# Nanobody recognition of a SocA-like Panacea domain

The target is an antitoxin SocA-like Panacea domain-containing protein from Eubacteriales.

Target sequence: MAVSIFDVANYFLSKIDFGSGGSITPLKLQKLTYYAQAWYLVFYDRPLFGEHFEAWAHGPANPELFRLYKGYGWRSIEPLDDFCPNMFSDEQIEHLDEVWEAYGMYDGKYLENLTHQEDPWLEARGGCRAGDICDNIITQDSMKRYYSKVLQESNAQ

Starting nanobody, numbered sequentially along the chain: QVQLQESGGGLVQAGGSLRLSCAASGSNTFILTMGWYRQAPGKQRELVAVIILKAKSYADSVKGRFTISRDNAKNTVYLQMDSLRPEDTAVYYCNAKQGSRSSGEYWGQGTQVTVSS

All structures and effects on binding described here come from computation, not from experiment.

## The CDR loops and the target's C-terminal region

Trial 1, Ala55Gly + Arg101His in the binder, ranks lower than the starting design, which remains the incumbent. In CDR2, Gly55 only grazes target Phe43, against which alanine packs. In CDR3, His101 trades a salt bridge with target Asp119 for packing and a hydrogen bond at target Gln117. Binder contacts with target Ser154 and Asn155 also thin out. Either replacement could be responsible.

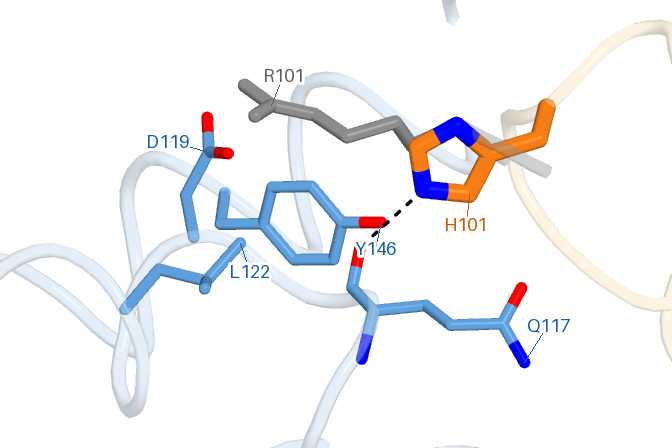
Arg101His near target Gln117, Asp119, Leu122 and Tyr146, with the old side chain gray, the new one orange and target residues blue. Throughout, dashed lines are the polar contacts of just the one model drawn; some don't hold up in repeat predictions, and the text doesn't count them.

With Thr29Met + Ile52Leu + Gly99Phe, trial 2 raises predicted affinity and becomes the incumbent. Met29 in CDR1 keeps the backbone hydrogen bond to target Tyr106. Leu52 in CDR2 still packs on target Trp39 and Leu151 but leaves Ser154. In CDR3, where glycine makes no lasting contact, Phe99 covers target Val150, Glu153 and Ser154. This added burial is a plausible cause, although no replacement is tested alone.

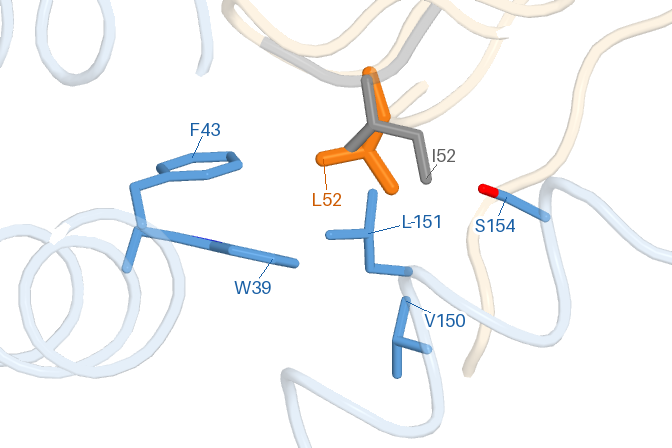
Ile52Leu among target Trp39, Phe43, Val150, Leu151 and Ser154.

Trial 3, Ser57Arg + Ser102Asn, is predicted to stabilize the complex, and both replacements are carried forward. Serine at CDR2 position 57 hardly reaches target Asn155, whereas arginine lies against it and Ala156. Binder Val50 and Ala55 also gain contact with that alanine. Asn102 in CDR3 keeps serine's hydrogen bonding to target Gln117 and adds packing. The larger side chains may together extend the interface.

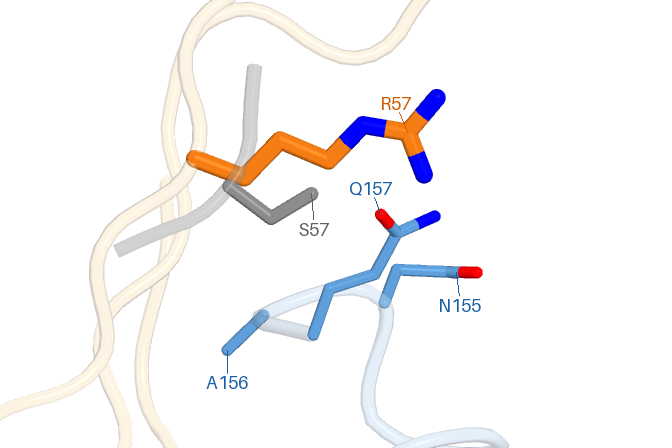
Ser57Arg beside target Asn155, Ala156 and Gln157.

## Polar surfaces around target Tyr44, Gln117 and Ser154

In trial 4, Lys54Asn makes predicted affinity fall sharply and is not kept. The CDR2 lysine packs along target Phe43 and Glu98 and hydrogen-bonds to Tyr44. Asparagine retains only the Glu98 contact, probably because it is too short to cross the aromatic ring and reach the tyrosine.

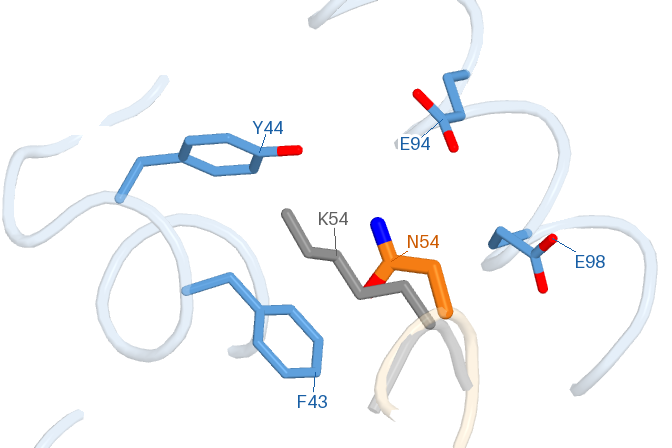
Lys54Asn near target Phe43, Tyr44, Glu94 and Glu98.

Trial 5, Lys97Thr, ranks lower, so the lysine stays. This CDR3 residue merely brushes target Glu153, Ser154 and Asn155, and threonine makes no persistent contact. Binder Arg101 also loses its backbone hydrogen bond with target Gln117. Such modest changes do not clearly explain the result, though the lysine may help shape its loop.

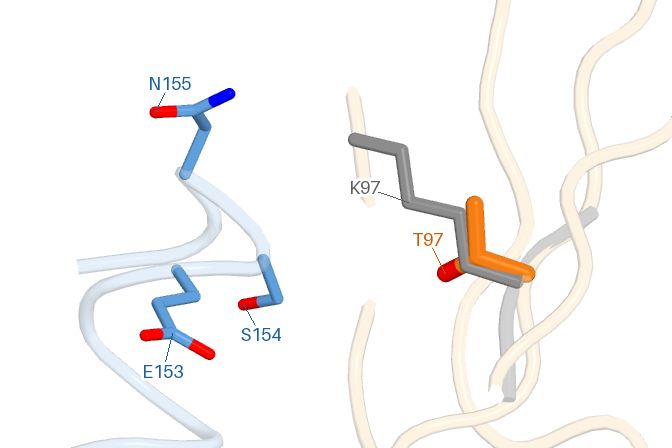
Lys97Thr near target Glu153, Ser154 and Asn155.

Val50Thr + Ser100Tyr, trial 6, is predicted to destabilize the complex, and the incumbent stands. Thr50 in CDR2 exchanges packing on target Asn155 and Ala156 for a hydrogen bond to Asn155. Tyr100 in CDR3 reaches target Leu114 but gives up serine's hydrogen bond to Gln117. Binder Ala55 and Arg57 also lose target Ala156, so the new contacts apparently fail to repay the old.

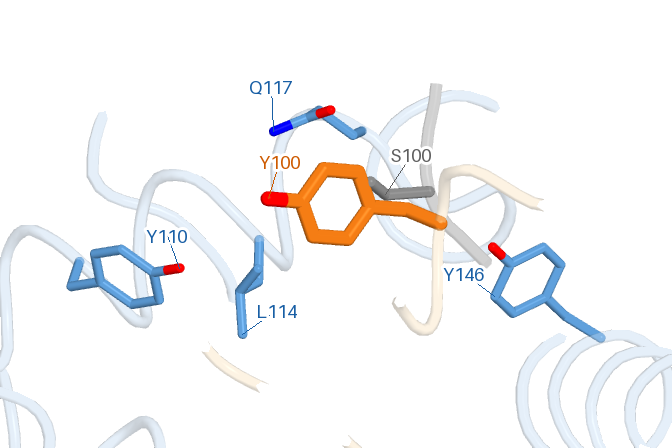
Ser100Tyr among target Tyr110, Leu114, Gln117 and Tyr146.

Predicted affinity falls with Thr33His in trial 7, and the replacement is dropped. Like threonine, the CDR1 histidine packs on target Ser154, and it adds a hydrogen bond to that residue's backbone. Binder Asn28 gains a backbone hydrogen bond to target Tyr110. These gains leave the result unexplained, unless the ring is costly to accommodate.

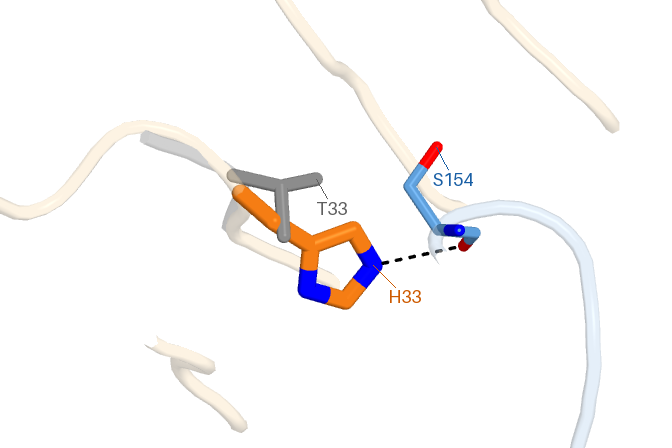
Thr33His beside target Ser154.

Trial 8, Arg57Gln + Arg101Leu, ranks below the incumbent and is set aside. Gln57 preserves the packing on target Asn155 and Ala156. Leu101 stays on target Gln117 but lacks arginine's reach to Leu122. That lost contact may matter, as may removing positive charge from a loop near target Asp119, but the replacements cannot be separated.

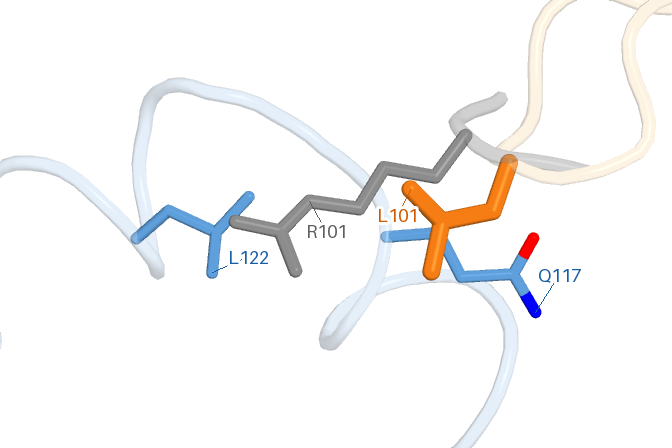
Arg101Leu near target Gln117 and Leu122.

## The target's aromatic patches

Trial 9, Leu53Pro + Lys97Asn, ranks far lower and is discarded. No reliable binding geometry emerges, so only the old contacts can guide interpretation. Binder Leu53 packs on target Trp39 and Phe43, and proline would reduce that hydrophobic cover while constraining the CDR2 backbone. The loss of binder Lys97, already unfavorable in trial 5, may contribute.

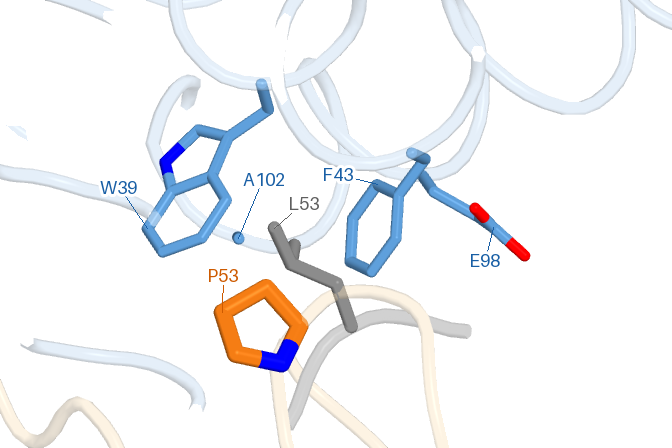
Leu53Pro overlaid on the incumbent's pose, with target Trp39, Phe43, Glu98 and Ala102.

For Phe30Glu + Leu52Phe, trial 10, predicted affinity falls steeply and the incumbent holds. The variant cannot be placed with confidence. In CDR1, Phe30 nestles among target Tyr103, Tyr106, Tyr110 and Leu114, where a carboxylate would be costly to bury. Phenylalanine at binder position 52 might also crowd target Trp39 and Leu151.

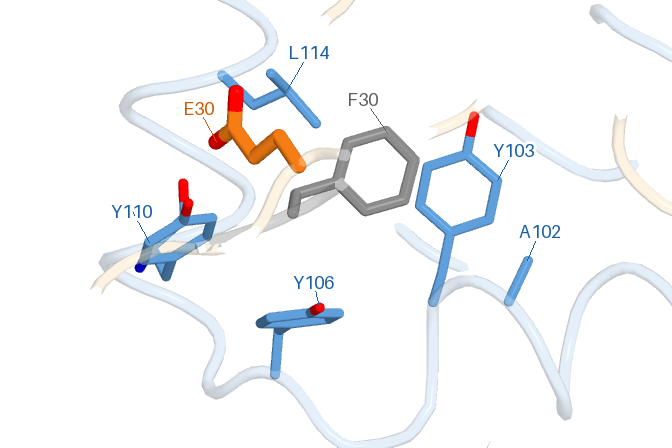
Phe30Glu overlaid on the incumbent's pose, with target Ala102, Tyr103, Tyr106, Tyr110 and Leu114.

Trial 11, Lys54Gln, ranks about level with the incumbent, which keeps its lysine. Glutamine preserves the packing on target Phe43 and Glu98 and the hydrogen bond to Tyr44, and adds one to His95. Since it is neutral like asparagine but longer, reach seems to matter more here than charge.

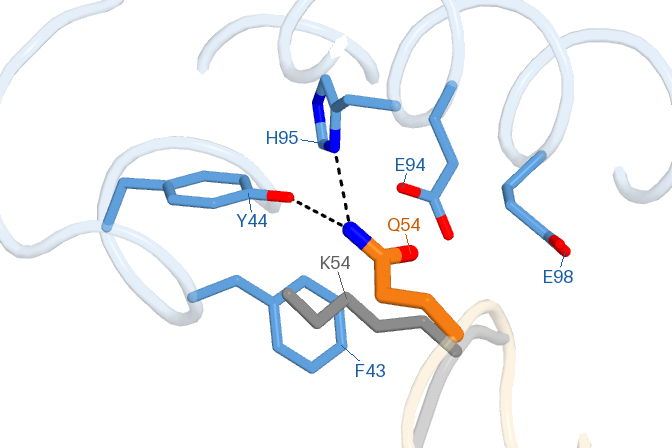
Lys54Gln near target Phe43, Tyr44, Glu94, His95 and Glu98.

Phe30Val + Leu52Ile + Phe99Asn, trial 12, is predicted to destabilize the complex severely and is not retained. Its pose is uncertain. Valine would fill less of the target's tyrosine cluster, and asparagine would remove the ring covering target Val150. Isoleucine already fits binder position 52 in the starting design, making the lost phenylalanines the likelier causes.

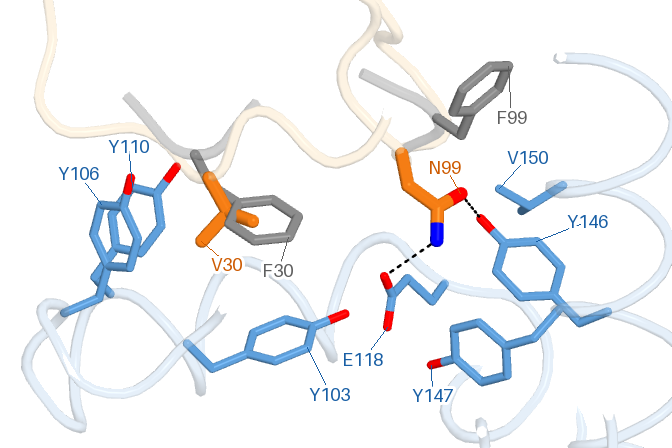
Phe30Val + Phe99Asn with target Tyr103, Tyr106, Tyr110, Glu118, Tyr146, Tyr147 and Val150.

## The core and edges of the loop contacts

Trial 13, Asn28Gly, leaves predicted affinity essentially unchanged and is not adopted. The CDR1 asparagine only skims target Met105, Tyr106 and Tyr110, while glycine hydrogen-bonds to Tyr110 through its backbone. The side chain appears dispensable in this setting.

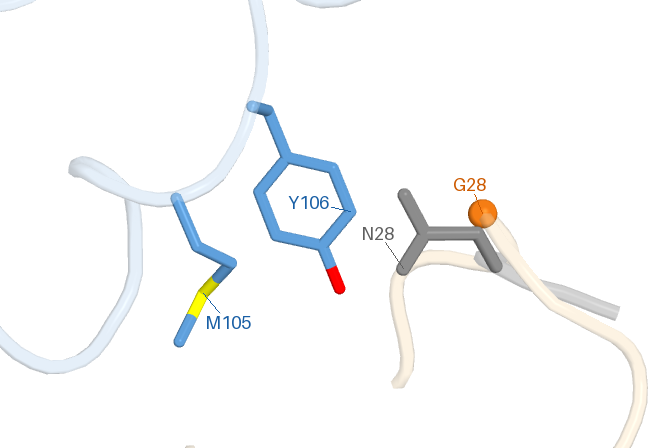
Asn28Gly beside target Met105 and Tyr106.

Arg57Phe ranks about the same in trial 14, so arginine remains. The ring keeps target Asn155 and exchanges Ala156 for Leu151. Binder Val50 and Ala55 also lose target Ala156, while binder Leu47, in the framework, gains target Gln157. The gains and losses appear to balance.

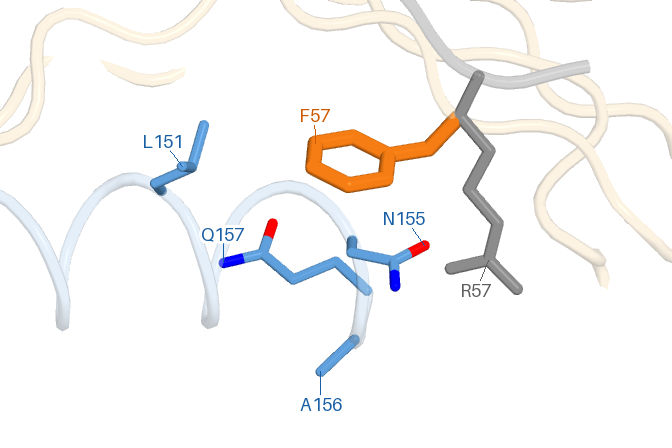
Arg57Phe near target Leu151, Asn155, Ala156 and Gln157.

In trial 15, Leu52His + Lys56Asn ranks much lower, leaving the incumbent in place. No dependable pose is found. Histidine would put a polar ring where leucine packs on target Trp39 and Leu151. Binder Lys56 scarcely meets target Ala156, so suspicion falls mainly on position 52, though an effect on CDR2 shape is possible.

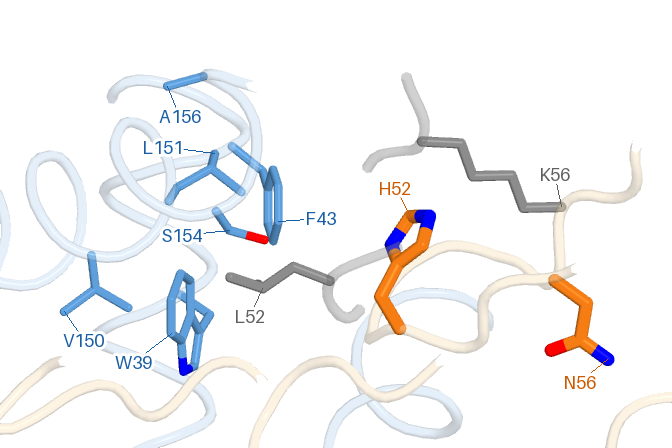
Leu52His + Lys56Asn with target Trp39, Phe43, Val150, Leu151, Ser154 and Ala156.

Predicted affinity drops greatly in trial 16, Leu53Val + Ser100Pro, and neither replacement is kept. The new contacts cannot be trusted. Valine may be too short to span target Trp39 and Phe43, while proline would remove the hydroxyl near target Gln117 and could distort CDR3.

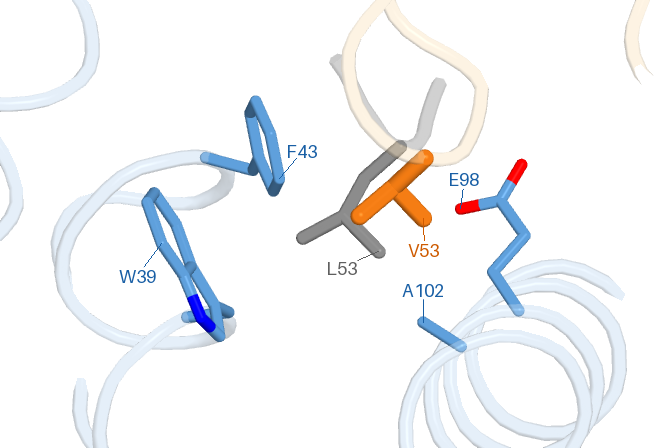
Leu53Val overlaid on the incumbent's pose, with target Trp39, Phe43, Glu98 and Ala102.

Trial 17, Arg57His, has little predicted effect on stability, and the incumbent continues. Histidine keeps target Asn155 but loses Ala156, while binder Arg101 regains its salt bridge with target Asp119. As with phenylalanine, the result suggests that position 57 needs no positive charge.

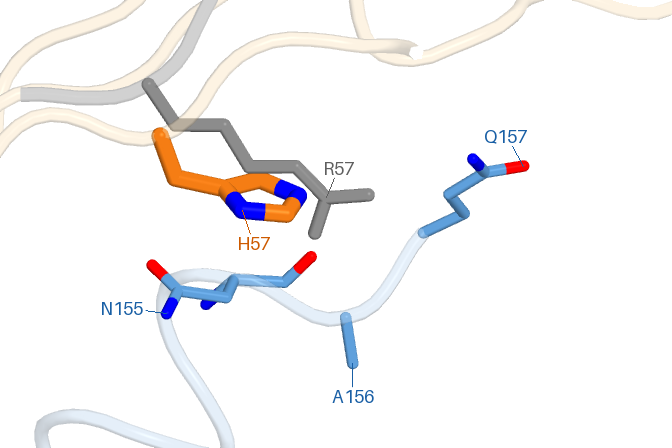
Arg57His beside target Asn155, Ala156 and Gln157.

Trial 18, Thr33Ala, ranks higher and becomes the incumbent. Alanine keeps the packing on target Ser154, and binder Asn28 gains a hydrogen bond to target Tyr110. Contacts alone explain little, since histidine here also brings extra hydrogen bonds yet ranks lower. The preference for alanine over threonine, and threonine over histidine, suggests limited room.

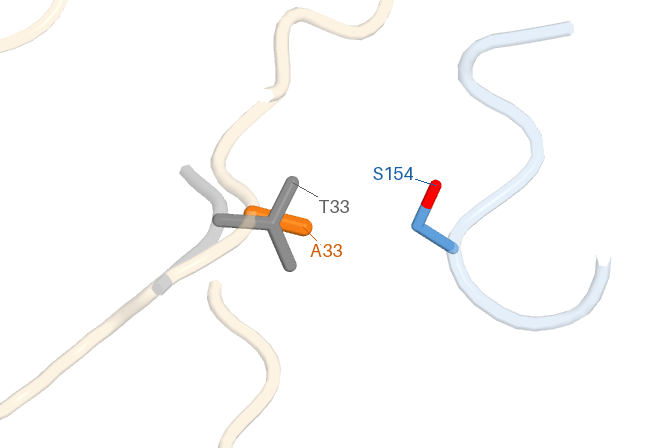
Thr33Ala beside target Ser154.

## The whole interface

The best design carries Thr29Met + Thr33Ala + Ile52Leu + Ser57Arg + Gly99Phe + Ser102Asn. It ranks far higher than the starting nanobody, and its interface is predicted with confidence.

Final sequence: QVQLQESGGGLVQAGGSLRLSCAASGSNMFILAMGWYRQAPGKQRELVAVILLKAKRYADSVKGRFTISRDNAKNTVYLQMDSLRPEDTAVYYCNAKQFSRNSGEYWGQGTQVTVSS

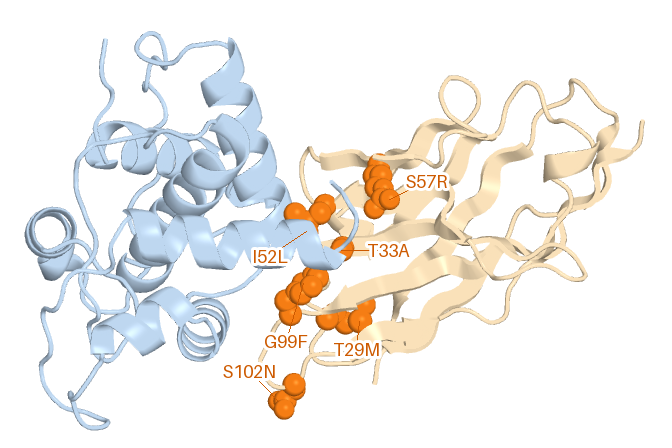
The final complex, with the target pale blue, the binder pale orange and side chains that differ from the start as orange spheres.

The predictions favor hydrophobic contacts from all three binder loops: Phe30 in the target's tyrosine cluster, Leu52 and Leu53 over target Trp39, Leu151 and Phe43, and Phe99 over target Val150. Variants that shrink these residues or make them polar rank far lower, although each carries other replacements too.

Binder position 54 favors a long side chain, lysine or glutamine, that crosses target Phe43 to hydrogen-bond with Tyr44. Position 33 favors a small one against target Ser154. Lys97 is worth keeping and, on evidence from paired replacements only, so are Ser100 and Arg101 beside target Gln117. Position 57 accepts arginine, phenylalanine or histidine, and position 28 tolerates glycine.

The predictions argue against bulk at position 33, a short side chain at 54 and, less certainly, proline at 53 or 100. An extra hydrogen bond is no guarantee of higher predicted affinity on this target, where fit and reach seem the better guides.